# Designing a minibinder against ribonuclease VapC

The target was the bacterial ribonuclease VapC.

Target sequence: MNVVDSSGWIEFFRAGPNGPIFKAVIDDRHRLLVPTLSLFEVCRVLSRKVPDAVVARCLDVMRLGRVVDLTDARAVAAAHVAREHNLAMADAVMLSIAREFNATLWTQDADYAGLAGVRYFPKPSPG

Starting binder: SEEEEALRFALQASALHVEEYRRTREDTPRLKKRRRALIRLLKEHLKRTKDGEKRAKIEKYIALLEEIEAEVSQ

Backbone model:
């Protein structure tokens, strides 16, 4: 099972340098978990950059995976993860859901670097 | 630039639409609405794009999306 955080989704949708890495994970739909908070984050970020038609298509692609709700139990579990690793709320939700399903979390976010169960791919440096 | 970044997203959304159609050969009212909106958006980008390589890529995806439109309209 796999989870891609919003940074990985945005890299994929922008066709960025690491896009092919995330594409390989995203194409394996039967193993792809999509936390509802990822839909929120991608929608918020893309809505500032592109027309609604592009946003809607991107969200439709995300929904080809298994959407995972932020239930009451998952919210509490994420709070424990946030404290354990000193993570922001969104990051802790992604990691907590990945752990619940014994999934790999795929990301470009350095806040996850070095954590168990995370595959971290830094963005290429500008310059 | 903001225009270049918006174009990258539009081209990628278009490529994903084409790829999914080739995989499934399925169309829905939702997919038709998305495809038509992407065609319009790419045509607007083409009006403002001067770079020959970017123009060729935009034209490629307009053609691919229009080909799908023609095929599903039978």
């Amino acid at each position: 099972m796999n989870v891609v955080d919003s940074s990985g989704w945005i890299e994929f949708f922008r066709a960025g340098p690491n896009g092919p890495i995330f594409k390989a994970v995203i194409d394996d739909r039967h193993r792809l978990l999509v936390p509802t908070l990822s839909l929120f984050e991608v929608c918020r970020v893309l809505s500032r950059k592109v027309p609604d038609a592009v946003v809607a298509r991107c969200l439709d692609v995300m929904r080809l995976g298994r959407v995972v709700d932020l239930t009451d139990a998952r919210a509490v579990a994420a709070a424990h993860v946030a404290r354990e690793h000193n993570l922001a709320m969104a990051d802790a939700v992604m990691l907590s859901i990945a752990r619940e399903f014994n999934a790999t979390l795929w990301t470009q976010d350095a806040d996850y670097a070095g954590l168990a169960g995370v595959r971290y791919f830094p963005k290429p440096s500008p310059g | 630039s903001e225009e270049e970044e918006a174009l990258r997203f539009a081209l990628q959304a278009s490529a994903l639409h084409v790829e999914e159609y080739r995989r499934t050969r399925e169309d829905t009212p939702r997919l038709k609405k998305r495809r038509r909106a992407l065609i319009r958006l790419l045509k607007e980008h083409l009006k403002r794009t001067k770079d020959g390589e970017k123009r060729a890529k935009i034209e490629k995806y307009i053609a691919l999306l229009e080909e799908i439109e023609a095929e599903v309209s039978q």

All structures and outcomes described here were computed predictions, and none was measured in an experiment.

## The second helix at target Asp60

The first variant, R30Y, ranked level with the starting design, which remained the template, the best design so far and the basis for the next mutation. Arg30, on the binder's second helix, had formed a salt bridge with target Asp60 while lying near the like-charged target Arg63. Tyrosine hydrogen-bonded to that aspartate and rested against it, although binder Arg34 also lost its bridge there. The new contacts and reduced repulsion may have offset the lost ion pairs.

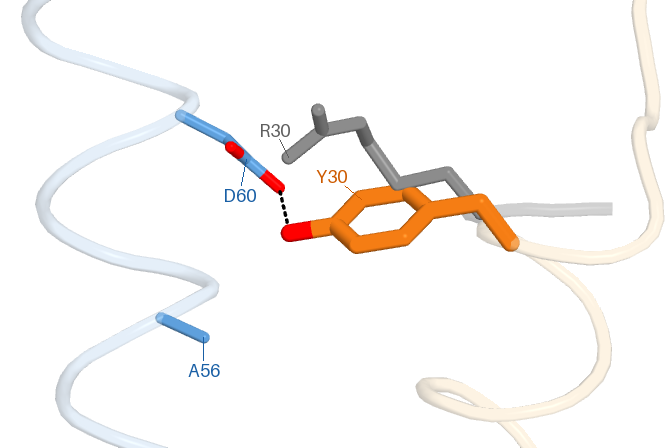
R30Y beside target Ala56 and Asp60, with the old side chain in gray, the new one in orange and target residues in blue. Here and below, any dashes link polar atoms that lie close in one sampled model; the description keeps to bonds found in a majority of the models.

## The nonpolar face of the first helix

L16W/L31Q ranked far worse than the template. Binder Leu16 had nestled among target Phe12, Phe13 and Val61, whereas tryptophan lay against target Phe13 and Arg57. Binder Glu5 lost its salt bridge to target Lys49, and binder Gln12 its hydrogen bond to the backbone of target Phe12. Position 31, on the second helix, had little contact before or after, so the bulky indole was the likelier cause, though it was not tested alone.

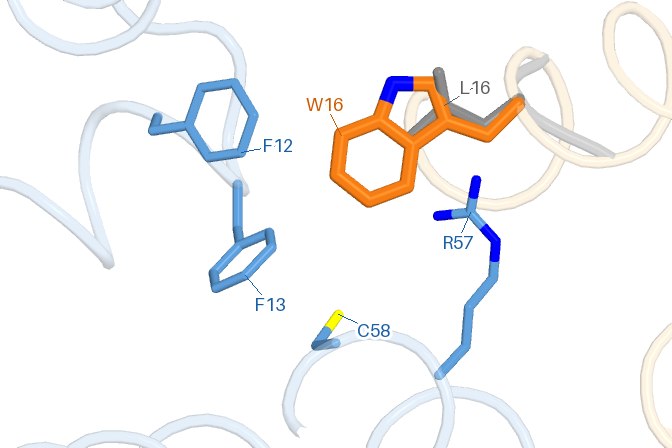
L16W with target Phe12, Phe13, Arg57 and Cys58, the old binder superimposed on the new pose.

A13G was predicted to diminish binding sharply. Binder Ala13 had rested against target Arg57, but the glycine variant could not be placed reliably on the target. Glycine removes the methyl group and makes a helix more flexible, and either effect could have mattered.

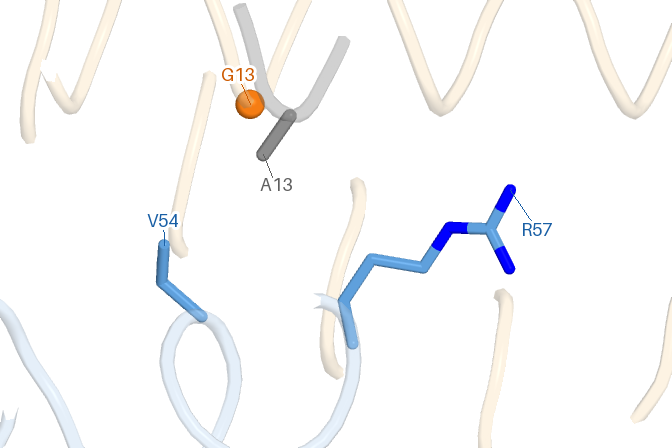
A13G near target Val54 and Arg57.

With A10Y, the ranking hardly moved. Binder Ala10 had only grazed target Val54, while tyrosine covered it along with target Val50 and Pro51. Meanwhile binder Ala13 and the backbone of binder Leu16 let go of target Arg57, perhaps cancelling the gain.

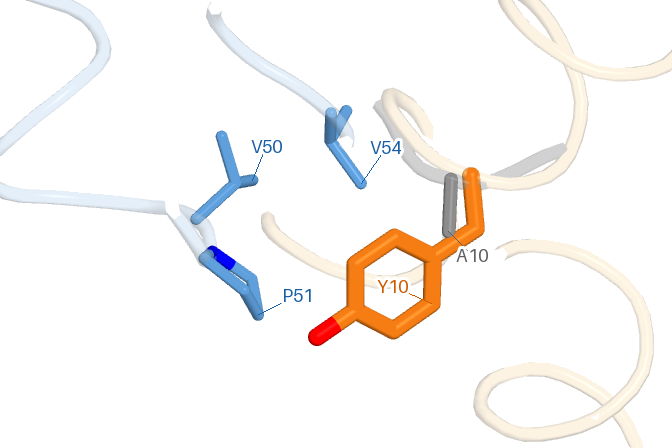
A10Y with target Val50, Pro51 and Val54.

The F9W/L31Y variant was expected to be a much weaker binder. Binder Phe9 had sat among target Phe13, Arg14, Leu46, Lys49 and Val50, while binder Leu31 only skimmed target Arg57. No dependable model of the new complex emerged. Tryptophan may have been too large for its site, but the two mutations could not be judged separately.

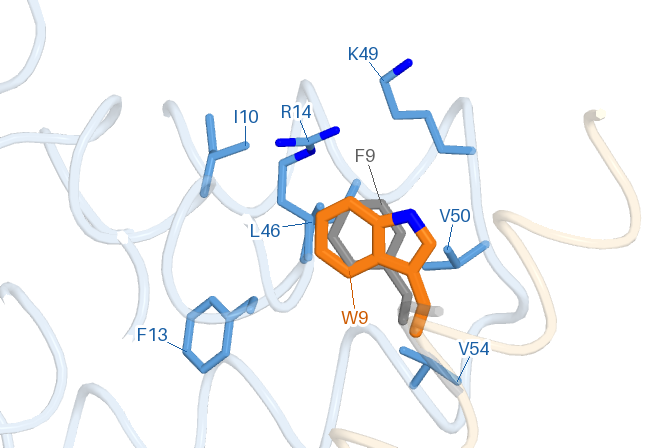
F9W amid target Ile10, Phe13, Arg14, Leu46, Lys49, Val50 and Val54.

F9I ranked better and became the template. Isoleucine kept the contacts with target Arg14, Lys49 and Val50 but no longer reached target Phe13 or Leu46. Binder Glu5 settled against target Lys49, and binder His17 hydrogen-bonded to target Arg57 as binder Ala13 and Leu16 lost their hold on it. A smaller, branched side chain may have let the helix sit more comfortably, even though it touched less of the target.

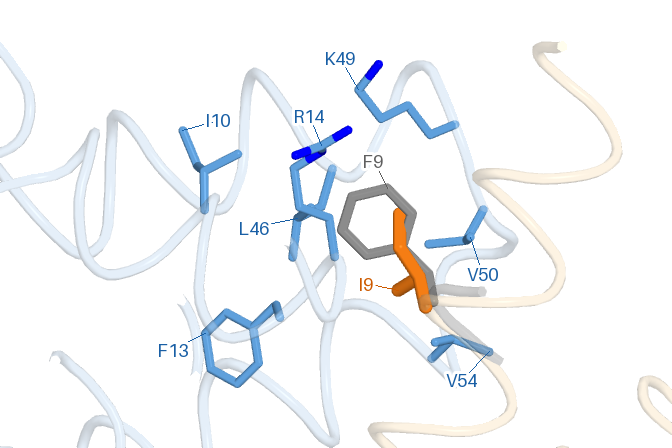
F9I amid target Ile10, Phe13, Arg14, Leu46, Lys49, Val50 and Val54.

## The second helix along target Pro51 to Asp60

R34Q/L41F was predicted to boost binding, and both mutations joined F9I in the template. Binder Arg34 had bridged to target Asp60 while lying against target Ala56 and Arg57. Glutamine hydrogen-bonded to both Arg57 and Asp60 of the target; a neutral amide, able to donate and accept, plausibly suited that mixed-charge patch. Binder Phe41 lay on target Pro51, as leucine had. Elsewhere binder Leu38 met target Val54 and binder Glu5 leaned on target Arg14, while binder His17 lost its hydrogen bond. Neither mutation could be credited alone.

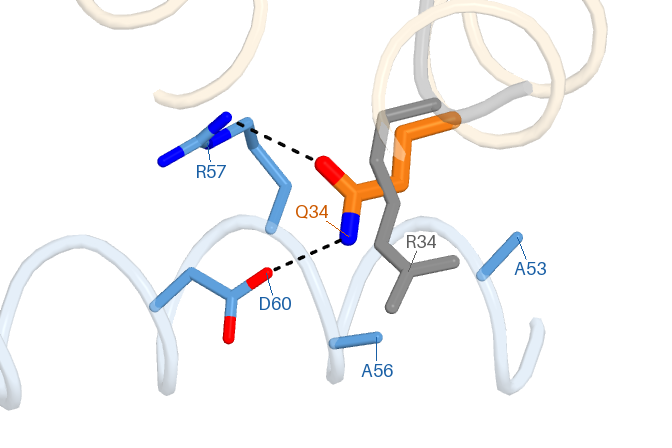
R34Q with target Ala53, Ala56, Arg57 and Asp60.

L38F left predicted binding essentially unchanged and was not kept. Phenylalanine extended the leucine's contact with target Val54 to target Ala53 and Arg57. However, binder Gln34 lost its hydrogen bond to that arginine and binder Glu5 packed less closely, so the larger ring seemed to trade one interaction for another.

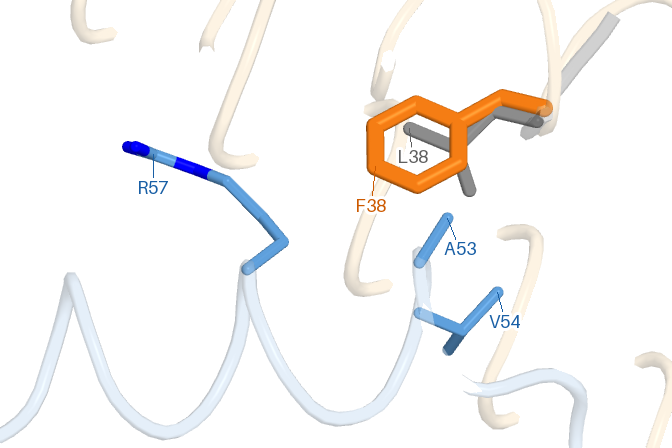
L38F against target Ala53, Val54 and Arg57.

## The charged rim and the patch around target Val54

E20P/L31F ranked on a par with the template, which stayed in place. Proline removed the salt bridge from binder Glu20 to target Arg29, and the one from binder Glu19 to target Lys23 also disappeared. Binder Phe31 gained contact with target Arg57. Either that compensated, or these bridges contributed little.

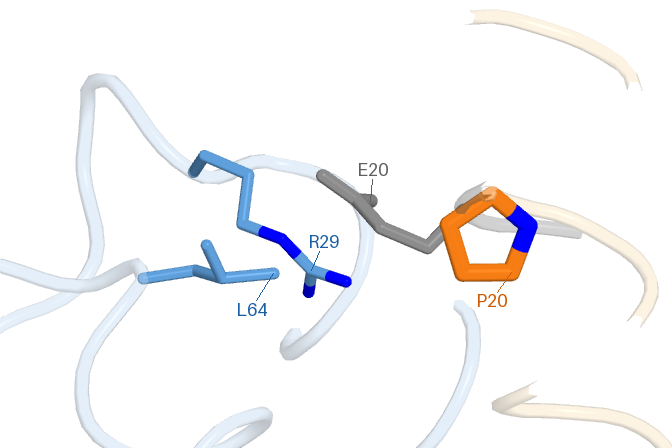
E20P near target Arg29 and Leu64.

A10Y/A13D ranked worse. Binder Tyr10 again covered target Val50, Pro51 and Val54, and binder Asp13 pressed against target Arg57, which alanine only brushed in this template, without forming a salt bridge. Binder Gln34 lost its hydrogen bond to that arginine, and binder Leu38 came off target Val54. Since A10Y had been neutral on the earlier template, suspicion fell on aspartate, a poor helix former whose charge is costly to bury.

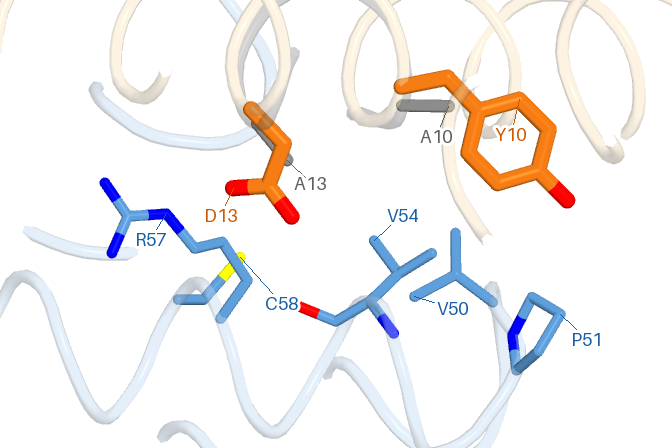
A10Y/A13D with target Val50, Pro51, Val54, Arg57 and Cys58.

R8K/L38H was expected to be a weaker binder than the template. On the first helix, lysine lost the hydrogen bond from binder Arg8 to the backbone of target Arg14. Binder His38 touched target Ala53, Val54 and Arg57 and hydrogen-bonded to the alanine's backbone, while binder Glu19 lost its salt bridge. A polar ring may have suited this largely nonpolar patch poorly, though neither mutation was isolated.

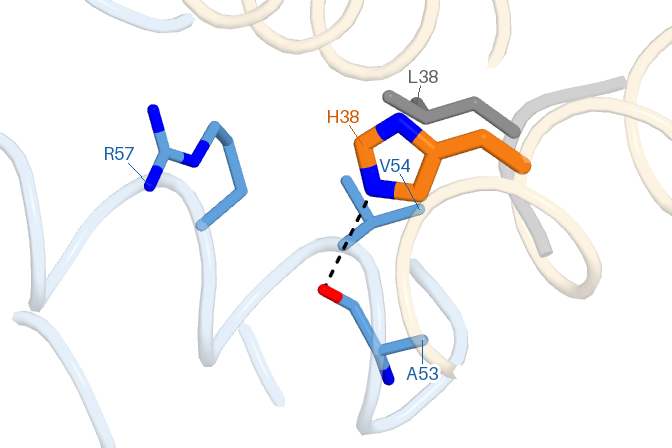
L38H against target Ala53, Val54 and Arg57.

## Binder positions 16 and 38

For R8Y/L16Y, predicted binding held steady, and the template was retained. Binder Tyr8 exchanged the backbone hydrogen bond for contact with target Arg14 and Ala15. Binder Tyr16 left target Phe13 but stayed against target Phe12 and Val61, and hydrogen-bonded to target Lys23 and Asp27, while binder Glu19 lost its bridge to that lysine. The ring was apparently tolerated because it kept much of leucine's packing and found partners for its hydroxyl.

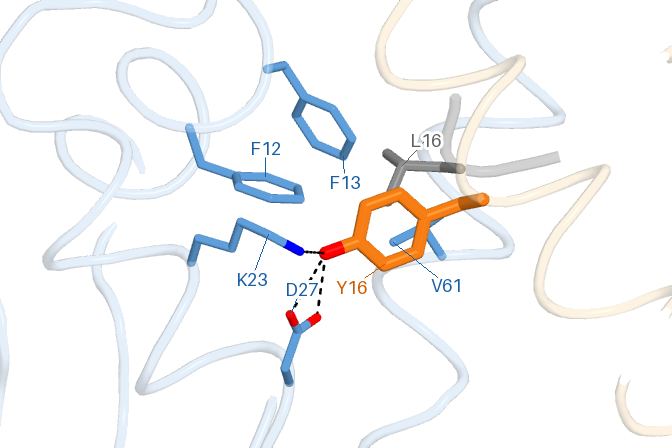
L16Y with target Phe12, Phe13, Lys23, Asp27 and Val61.

L38M made no appreciable difference to the ranking and was set aside. Methionine made only glancing contact with target Val54, where leucine had sat snugly. Together with L38F, this suggested that binder position 38 accepted nonpolar side chains of varied shape.

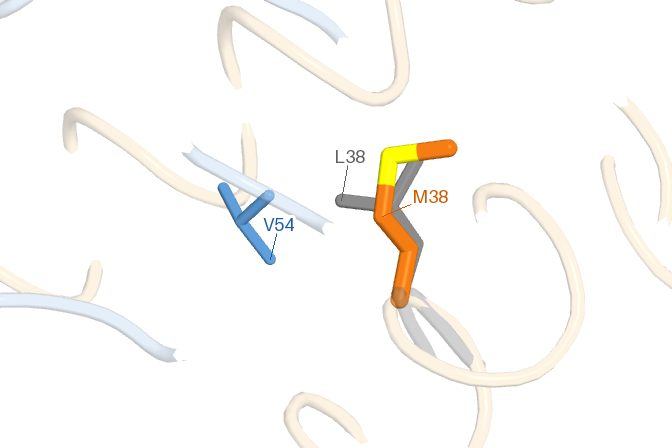
L38M beside target Val54.

L16K/R30L was predicted to diminish binding greatly. Binder Lys16 still touched target Phe12 and Val61 and bridged to target Asp27, but it left target Phe13 and brought positive charge near target Arg29. Binder Leu30 scarcely reached target Asp60, offering neither arginine's salt bridge nor the earlier tyrosine's hydrogen bond. The cost could have come from a charge in a nonpolar site, the lost polar partner for that aspartate, or both.

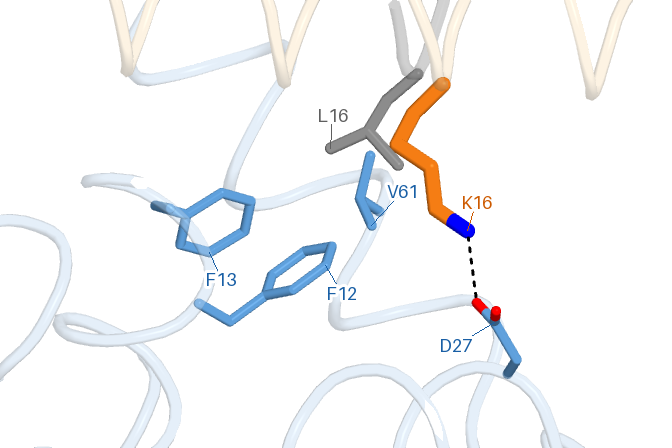
L16K with target Phe12, Phe13, Asp27 and Val61.

## Basic side chains on the two helices

K33E ranked alongside the template and was not adopted. Lys33, on the binder's second helix, had made only faint contact with target Ala53, and glutamate found no consistent partner. The position probably lay too far out for its charge to matter.

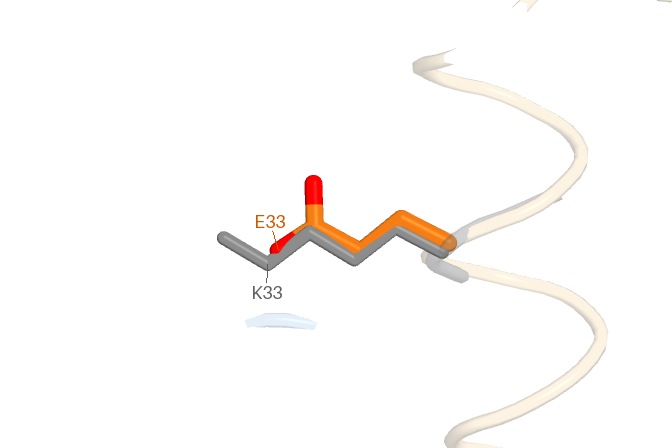
K33E, with no target residue near enough to be drawn.

R8E was expected to bind about as well as the template, which again stood. Glutamate gave up the hydrogen bond to the backbone of target Arg14 but also removed the positive charge beside it, and binder Ala13 regained contact with target Arg57. That hydrogen bond thus appeared dispensable, which pointed toward histidine as the problem in R8K/L38H, although lysine there had lost the bond while keeping the charge.

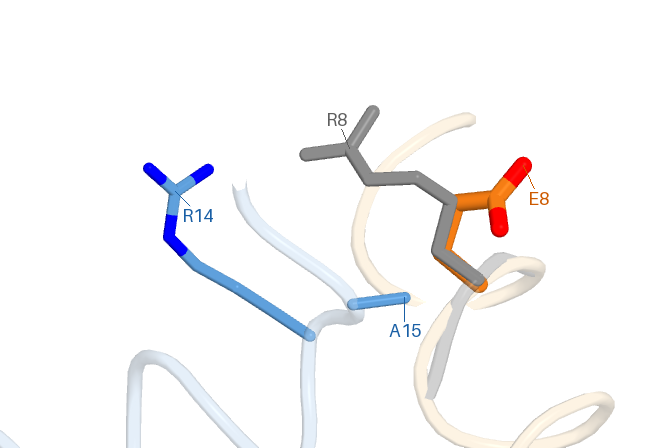
R8E near target Arg14 and Ala15.

## The interface as a whole

The best design overall carried F9I/R34Q/L41F. It ranked far better than the starting binder, and its interface was predicted with confidence.

Final binder: SEEEEALRIALQASALHVEEYRRTREDTPRLKKQRRALIRFLKEHLKRTKDGEKRAKIEKYIALLEEIEAEVSQ

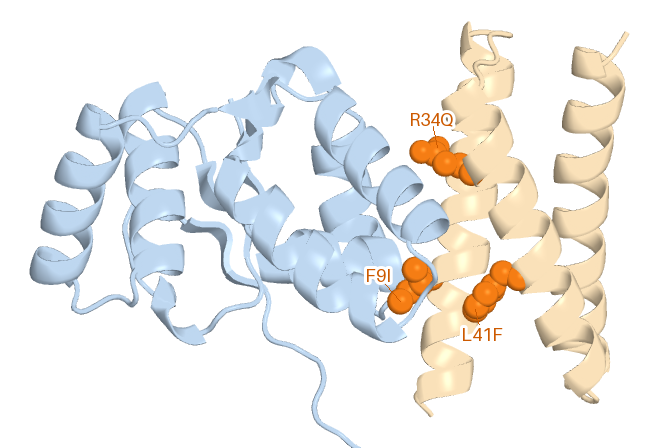
The final complex, with the target in pale blue, the binder in pale orange and the side chains changed by F9I/R34Q/L41F as orange spheres.

On the binder's first helix, the predictions favored moderately sized nonpolar side chains: Ile9 against target Arg14, Lys49 and Val50, and Leu16 against target Phe12, Phe13 and Val61, with a small alanine at position 13. Binder Gln12 bonded to the backbone of target Phe12, and binder Glu5 paired with target Arg14 and Lys49, though neither was varied. On the second helix, they favored a polar partner for target Asp60 at position 30, a nonpolar residue at 38 near target Val54, and the combination of binder Gln34, spanning target Arg57 and Asp60, with binder Phe41 on target Pro51. Binder positions 8 and 33 tolerated charge reversal.

The predictions disfavored glycine at binder position 13. Less certainly, since each came in a pair, they also disfavored aspartate there, tryptophan at 9 or 16, lysine at 16, leucine at 30 and histidine at 38. Simply covering more of the target with an aromatic ring at 10 or 38 brought no predicted gain.